Engineer: The target is a LytR/AlgR-family response regulator from Blautia, possibly just one domain: MDITYVENIGRNVRYNLQSGRKIEAGRRNGTFEEVVAPLADEKEFVQTHKSFFVNLKYIKSIRENHVLLDNGTEIPVAKRRKTELQNKYMAYTFGDEII

The starting binder is an antibody Fv: VH: EVQLVESGGGLVQPDGSLRLSCAVSGYSVSDPHINNWIRQTPGKGLEWVASVFPGGPARYNPSVKGRITISRDGSKNTFYLQMNSLRAEDTAVYYCAKDILLDVFFVMGVWGQGTLVTVSS VL: DIQLTQSPSSLSASVGDRVTITCRASKSVIKYKYNYLNWYQQKPGRAPKLLIYAASRLQSGVPSRFSGSGSGTDFTLTISSLQPEDFATYYCQQRRSMPLTFGQGTKVEIK

The predicted pose of the binder on its target:
Amino acid sequence: MDITYVENIGRNVRYNLQSGRKIEAGRRNGTFEEVVAPLADEKEFVQTHKSFFVNLKYIKSIRENHVLLDNGTEIPVAKRRKTELQNKYMAYTFGDEII
Amino acid sequence: EVQLVESGGGLVQPDGSLRLSCAVSGYSVSDPHINNWIRQTPGKGLEWVASVFPGGPARYNPSVKGRITISRDGSKNTFYLQMNSLRAEDTAVYYCAKDILLDVFFVMGVWGQGTLVTVSS
Amino acid sequence: DIQLTQSPSSLSASVGDRVTITCRASKSVIKYKYNYLNWYQQKPGRAPKLLIYAASRLQSGVPSRFSGSGSGTDFTLTISSLQPEDFATYYCQQRRSMPLTFGQGTKVEIK
């Protein structure tokens, strides 16, 4: 029901749910970015790494090289994506007060 | 080491204008950080004045909106607080403060030592 | 707007005493799943210093005798064993919504 993060594994995309369930989407049509694009329209998601797309709602801590999720999972953050992650989290936190 | 140093305070007449500076070292004013102005008086205690966000949007306390403008100058690594139409209630020590990110919280973790503004006739 | 009311406005206590300061918000400071309530210490002639963020989380370098508790609208800062260097004024501050607001402060004096 609620997605915590999406992972690209080869040509397969895995959706990791809040419940702990994992949904394998099978072979992807297009790039990872194209497959997750519908979720990217939601303000709560950010790509942290070429292979990871994370729901901001479930981030417990933003660290130097990764984010820690509420369930203890560590998701890598690429150096070049750190600024985008912080900006998106800032927008998520402050919402209408920034806009 | 991050440091913030306020300057530009002093005595000013009612209806006057004053520009405060917050000189920044240890990071660039162009970096994606939130910077804040907070003022303090014995009567009102600590009062948030303004914040500037990455990309340039600024937000102001309604009590000062229309009279105060926050800006930045990347070449001087400085934030400014332009204050116009000053009133006696604007007499305060003015601090600039930078947010830090703790876990997922943006909090005012680095403060300058303040600059005094006195508005009197 | 969220107004913060601290109690008491001032207190005097002896070294070693347990000190409790309360902060009541006019509206909940919860956003999503977190309490956006911070505590600051300010010594005379100095800028405020962050002690506690997110109601109960201790800032690095702050002694463990300081703790925060509460949720929603009612919050407490506790100093478990007051020390001479704890003479200061303490402020709560909310960051749930703008305008950002502070409590009026609680001055702690050492007997």

How does it sit?

Analyst: Every structure and outcome here is computed, and none comes from an assay. Binder residues are marked HC or LC for heavy or light chain, numbered sequentially along each; unmarked residues are the target's.

HC Ile34, HC Phe53 and HC Phe106 gather around a helical patch containing Met90 and Phe94. CDR-H3 also lies against the strand from Lys60 to Ile62. CDR-L1 hydrogen-bonds to the backbone of Tyr92 and Thr93, and HC Arg59 reaches the target's tail.

Engineer: The first trial is LC p.Tyr32His. The tyrosine rests against Tyr92 and bonds to its backbone. Does the mutation loosen the binder's hold?

Analyst: No, the predicted hold becomes firmer. Histidine makes the same contacts, so they don't explain the gain. This variant becomes the reference, the best design so far, on which trials build until another beats it.

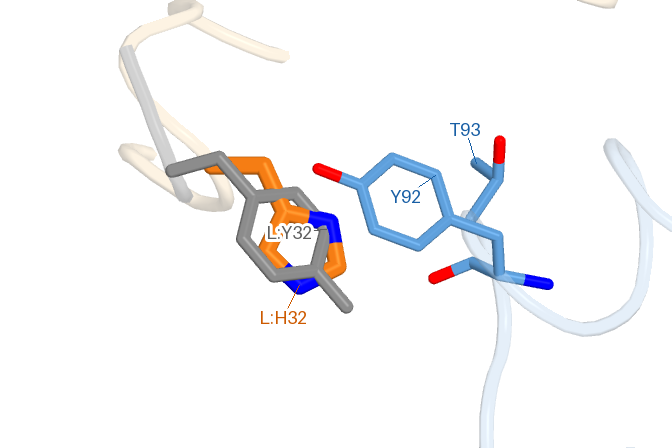
LC p.Tyr32His beside Tyr92 and Thr93, with the old side chain gray, the new one orange and target residues blue. The close-ups each come from a single predicted structure, whose polar contacts are dashed; the text follows the consensus of the predictions, so the two can differ.

Engineer: Assume LC p.Tyr36Phe is introduced, where the tyrosine leans on Thr93. Is binding predicted to drop?

Analyst: Yes, it is predicted to drop. Phenylalanine still meets Thr93, and HC Asp103 even gains a hydrogen bond to Ser61. The contacts leave the cost of removing the hydroxyl unexplained.

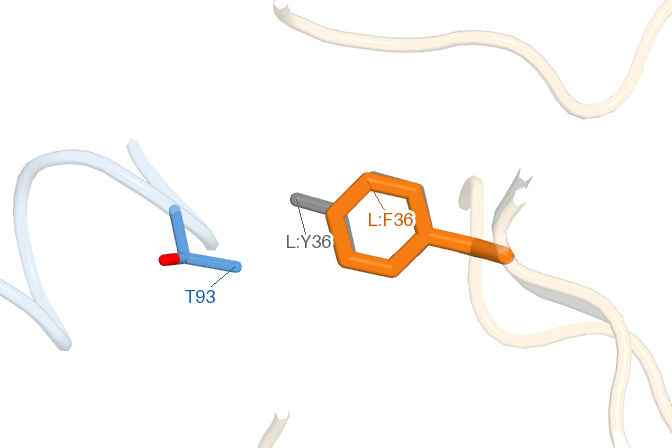
LC p.Tyr36Phe next to Thr93.

Engineer: HC Phe53 lies against Phe94 and Ile98. How does HC p.Phe53Arg compare with the reference?

Analyst: Its predicted affinity falls short. Arginine instead touches and hydrogen-bonds to Asn87. Among other rearrangements, HC Ile34 leaves Phe94 and HC Pro54 leaves Met90. The polar bond probably cannot repay the lost hydrophobic packing.

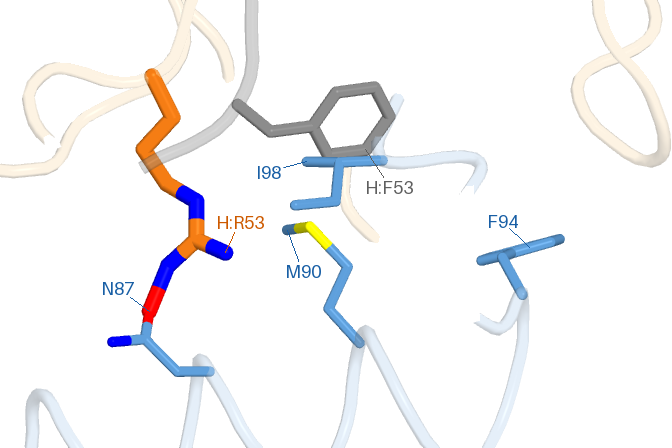
HC p.Phe53Arg with Asn87, Met90, Phe94 and Ile98.

Engineer: HC Val104 nestles among Ile59, Lys60, Ser61 and Tyr89, while LC Ser97 grazes Glu97. Categorise HC p.Val104Ile with LC p.Ser97Tyr: affinity-enhancing, reducing or neutral.

Analyst: Strongly affinity-reducing, by prediction. No reliable binding arrangement emerges. Both side chains grow, so crowding is plausible, but neither mutation can be singled out.

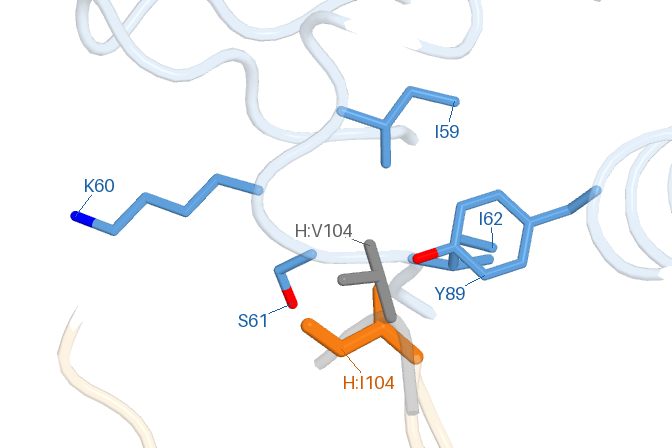
HC p.Val104Ile among Ile59, Lys60, Ser61, Ile62 and Tyr89.

Engineer: LC Tyr36 touches Thr93, and LC Met98 touches Glu97, bonding to it through its own backbone. Does LC p.Tyr36Lys with LC p.Met98Arg weaken or strengthen the association?

Analyst: Neither, as modelled, so the reference stays. Lysine finds no lasting contact, while arginine bonds to the Phe94 backbone and lies against Ile99. The binder shifts, and gains may simply offset losses.

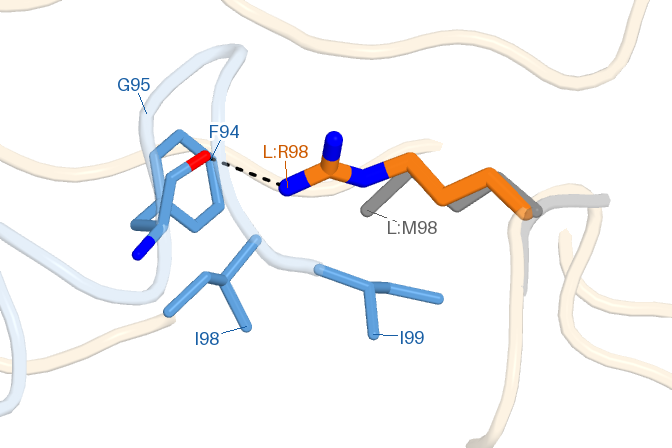
LC p.Met98Arg near Phe94, Gly95, Ile98 and Ile99, with the old binder overlaid on the new pose.

Engineer: HC Arg59 lies along Glu97 and Ile98, hydrogen-bonding to their backbone. Is HC p.Arg59Trp bad news for binding?

Analyst: Yes, predicted binding suffers badly, and the binder can't be placed with confidence. A broad, rigid ring probably fits poorly where a flexible, charged chain follows the tail.

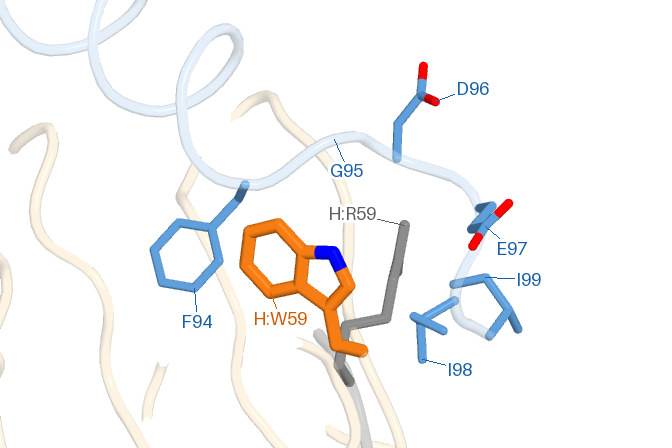
HC p.Arg59Trp beside the stretch from Phe94 to Ile99.

Engineer: HC Ile34, in CDR-H1, contacts Met90 and Phe94. Does HC p.Ile34Phe reduce the hold?

Analyst: Yes, the computed hold is greatly reduced, with no trustworthy structure to inspect. Both residues are hydrophobic, so the ring's size or shape is the likely problem.

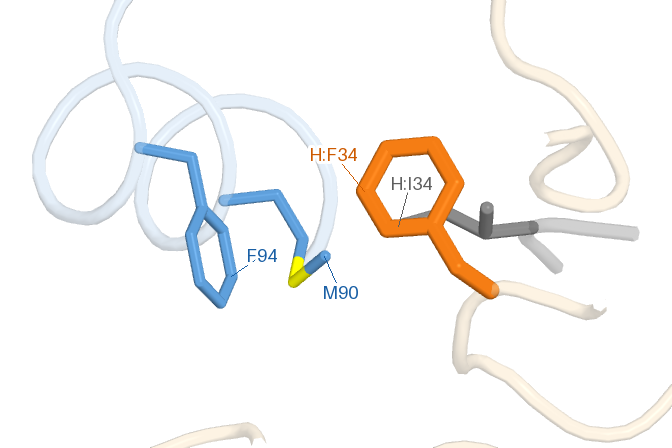
HC p.Ile34Phe with Met90 and Phe94.

Engineer: Assume HC p.Pro57Ser and HC p.Arg59Lys enter CDR-H2 together. The proline just brushes Ile98, and the arginine bonds to the backbone of Glu97 and Ile98. Is binding predicted to drop?

Analyst: No, it is predicted to rise, and both mutations join the reference. Serine only skims Ile98, and lysine only skims Glu97 and Ile98, so the contacts don't account for the gain. Either mutation, or both, could be responsible.

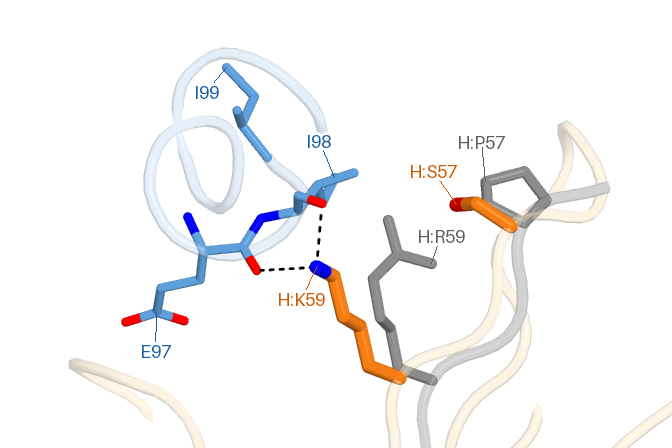
HC p.Arg59Lys and HC p.Pro57Ser near Glu97, Ile98 and Ile99.

Engineer: LC Leu100, in CDR-L3, has no consistent target contact. How does LC p.Leu100Trp compare with the reference?

Analyst: It outperforms the reference in predicted affinity and is carried forward. Tryptophan reaches Phe94, HC Lys59 settles against Glu97, and LC His32 regains its bond to the Tyr92 backbone. The larger ring probably fills space beside Phe94 that leucine leaves open.

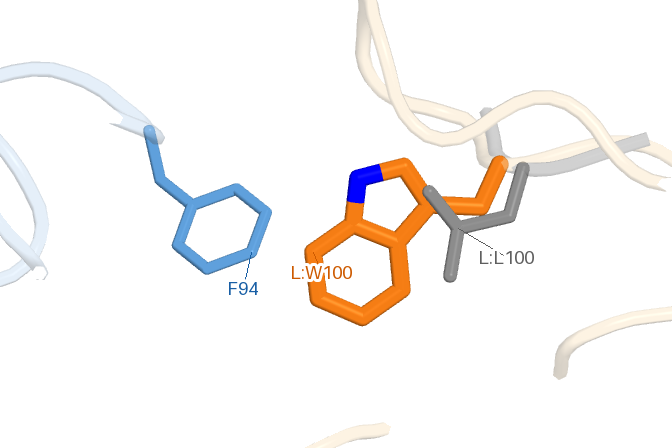
LC p.Leu100Trp beside Phe94.

Engineer: HC Phe53 covers Phe94 and Ile98, and HC Lys59 meets Glu97 and Ile98. Does HC p.Phe53Glu with HC p.Lys59Asn weaken or strengthen the association?

Analyst: It weakens the modelled association. Neither new residue keeps a stable contact, and LC His32 loses its bond to Tyr92. Glutamate probably suits the oily patch poorly, and asparagine may be too short for the tail, though their effects aren't separated.

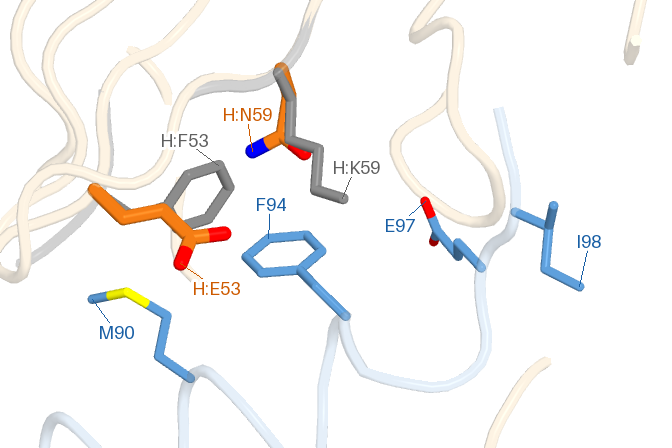
HC p.Lys59Asn and HC p.Phe53Glu with Met90, Phe94, Glu97 and Ile98.

Engineer: HC Phe106 presses against Tyr89, Met90 and Phe94, and LC Arg95 also meets Phe94. Is HC p.Phe106Val with LC p.Arg95Gly bad news?

Analyst: Yes, predicted binding suffers severely, leaving no dependable pose. Both side chains shrink, which together probably strips much of the cover from Phe94 and its helix.

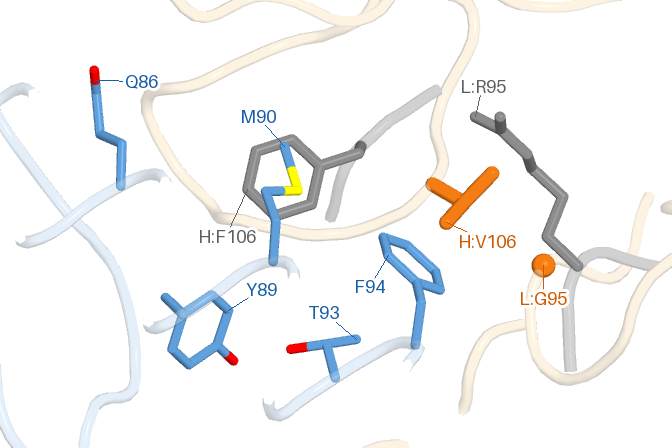
HC p.Phe106Val and LC p.Arg95Gly with Gln86, Tyr89, Met90, Thr93 and Phe94.

Engineer: HC Asp103 pairs backbone to backbone with Ile62, and HC Val104 sits between Tyr89 and the stretch from Ile59 to Ser61. Does HC p.Asp103Leu with HC p.Val104Thr reduce the hold?

Analyst: Yes, the expected hold is reduced. Both positions keep their contacts, although HC Phe53 loses Phe94. Threonine resembles valine in shape, but burying its hydroxyl may be costly. Replacing the aspartate could matter too.

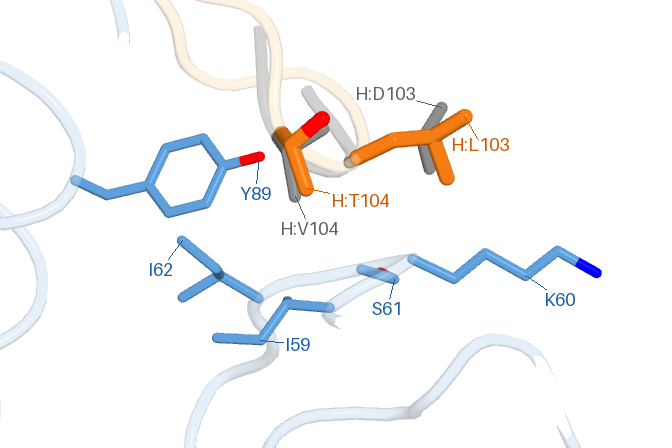
HC p.Val104Thr and HC p.Asp103Leu beside Ile59 through Ile62 and Tyr89.

Engineer: Assume HC p.Phe106Tyr comes with LC p.Met98Asn. The phenylalanine contacts Tyr89, Met90 and Phe94, while the methionine now only grazes Phe94 and Ile98. Is binding predicted to drop?

Analyst: Yes, the prediction is a drop. Tyrosine keeps the ring's contacts, adds Thr93 and bonds to the backbone of Gln86 and Met90, while asparagine brushes Glu97. However, HC Lys59 leaves Glu97, HC Leu101 leaves Gln86, and LC His32 loses its bond to Tyr92. Those losses may outweigh the new bonds, whichever mutation causes them.

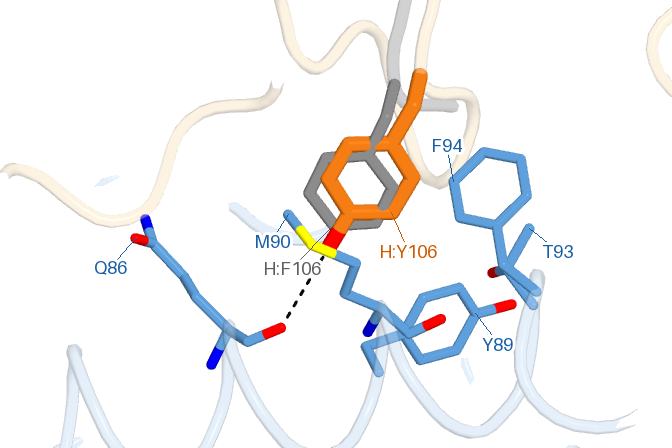
HC p.Phe106Tyr among Gln86, Tyr89, Met90, Thr93 and Phe94.

Engineer: Take HC p.Val104Ile with LC p.Lys31Ile. The valine touches Ile59, Lys60, Ser61 and Tyr89, and the lysine bonds to the Thr93 backbone. Does the pair weaken or strengthen the association?

Analyst: It sharply weakens the predicted association. HC Ile104 trades Lys60 for Ile62, and LC Ile31 touches Thr93 without the bond. HC Phe53 loses Phe94, and LC His32 bonds to the side chain of Tyr92 instead of its backbone. Both trials containing HC Ile104 fare very poorly, suggesting a tight site, but neither isolates it.

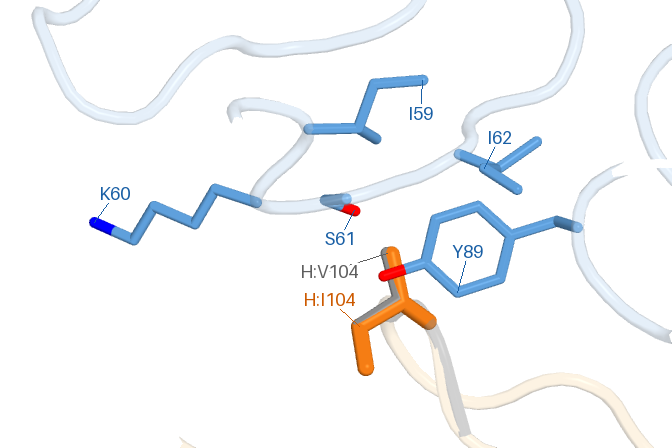
HC p.Val104Ile with Ile59, Lys60, Ser61, Ile62 and Tyr89.

Engineer: HC Leu101 rests on Ile62 and Gln86. How does HC p.Leu101Asn compare with the reference?

Analyst: It falls far short in computed affinity. Asparagine hardly reaches Gln86, and although HC Phe106 gains Thr93, the backbone bond between HC Asp103 and Ile62 disappears. Leucine's nonpolar fit probably helps align CDR-H3 with the strand.

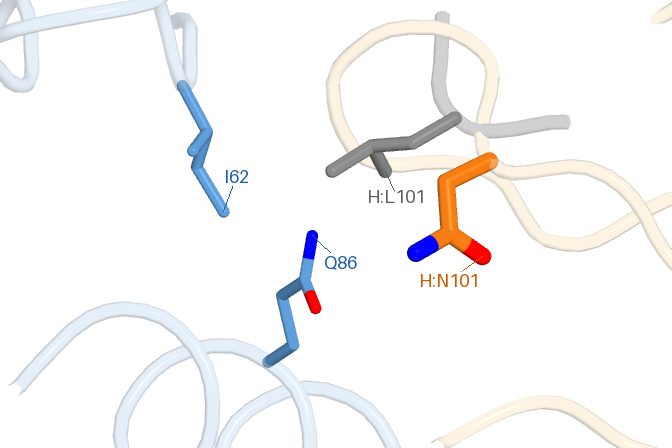
HC p.Leu101Asn near Ile62 and Gln86.

Engineer: Categorise HC p.Leu101Phe with HC p.Asp103Asn: affinity-enhancing, reducing or neutral. The leucine contacts Ile62 and Gln86, and the aspartate makes the backbone bond with Ile62.

Analyst: Affinity-reducing, as predicted. Phenylalanine keeps leucine's partners and adds Tyr89, but asparagine bonds to Ser61 instead of Ile62. HC Val104 loses Ile59 and Lys60, while HC Phe106 gains Gln86 and Thr93. Together the mutations seem to draw the loop from the strand toward the helix.

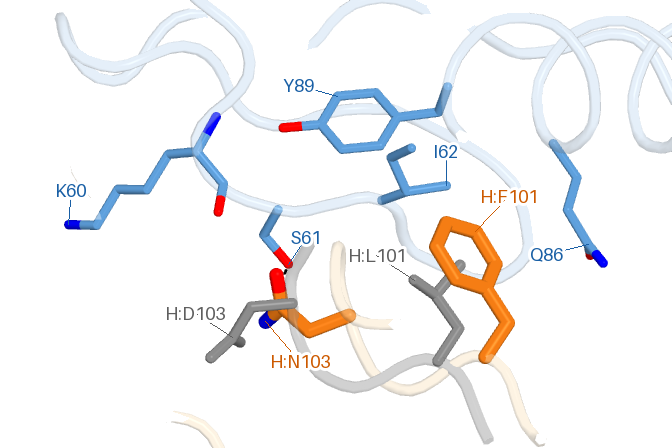
HC p.Leu101Phe and HC p.Asp103Asn with Lys60, Ser61, Ile62, Gln86 and Tyr89.

Engineer: Which design is best overall?

Analyst: The one carrying LC p.Tyr32His, HC p.Pro57Ser, HC p.Arg59Lys and LC p.Leu100Trp. Its predicted binding is far better than the start's, and its interface is modelled with confidence. Its sequence is: VH: EVQLVESGGGLVQPDGSLRLSCAVSGYSVSDPHINNWIRQTPGKGLEWVASVFPGGSAKYNPSVKGRITISRDGSKNTFYLQMNSLRAEDTAVYYCAKDILLDVFFVMGVWGQGTLVTVSS VL: DIQLTQSPSSLSASVGDRVTITCRASKSVIKHKYNYLNWYQQKPGRAPKLLIYAASRLQSGVPSRFSGSGSGTDFTLTISSLQPEDFATYYCQQRRSMPWTFGQGTKVEIK

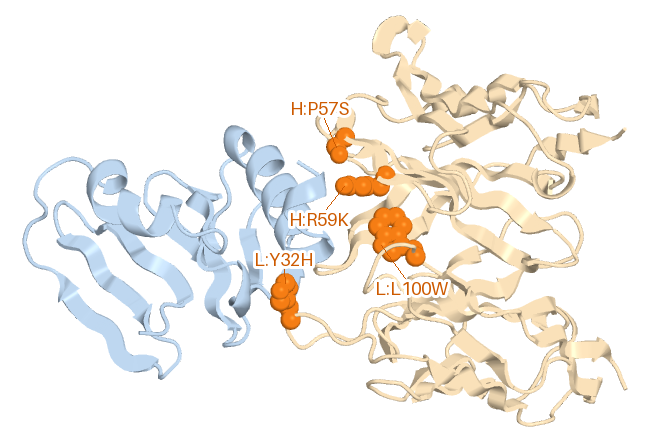
The whole final complex, with the target pale blue, the binder pale orange and side chains that differ from the start as orange spheres.

Engineer: What does this target want from a binder?

Analyst: The predictions favor close-fitting hydrophobic cover over the Met90 and Phe94 patch, from HC Ile34, HC Phe53, HC Phe106 and LC Trp100, with LC Arg95 alongside. At the strand, they favor the aliphatic HC Leu101 and compact HC Val104, flanking the backbone bond from HC Asp103 to Ile62.

Around the edges they favor polar residues. LC Lys31, LC His32, LC Lys33 and LC Tyr34 bond to target backbone, LC Lys33 also forms a salt bridge with Asp70, and LC Tyr36 is preferred to phenylalanine. At the tail, the flexible HC Lys59 goes with HC Ser57, which bonds to the Ile98 backbone in the final model.

They disfavor bulky rings replacing HC Ile34 or HC Lys59, charge replacing HC Phe53, and a small polar residue replacing HC Leu101. Changing HC Val104 or HC Phe106 also looks risky, though that evidence comes only from paired mutations. An extra hydrogen bond is a poor predicted trade when existing packing is lost with it.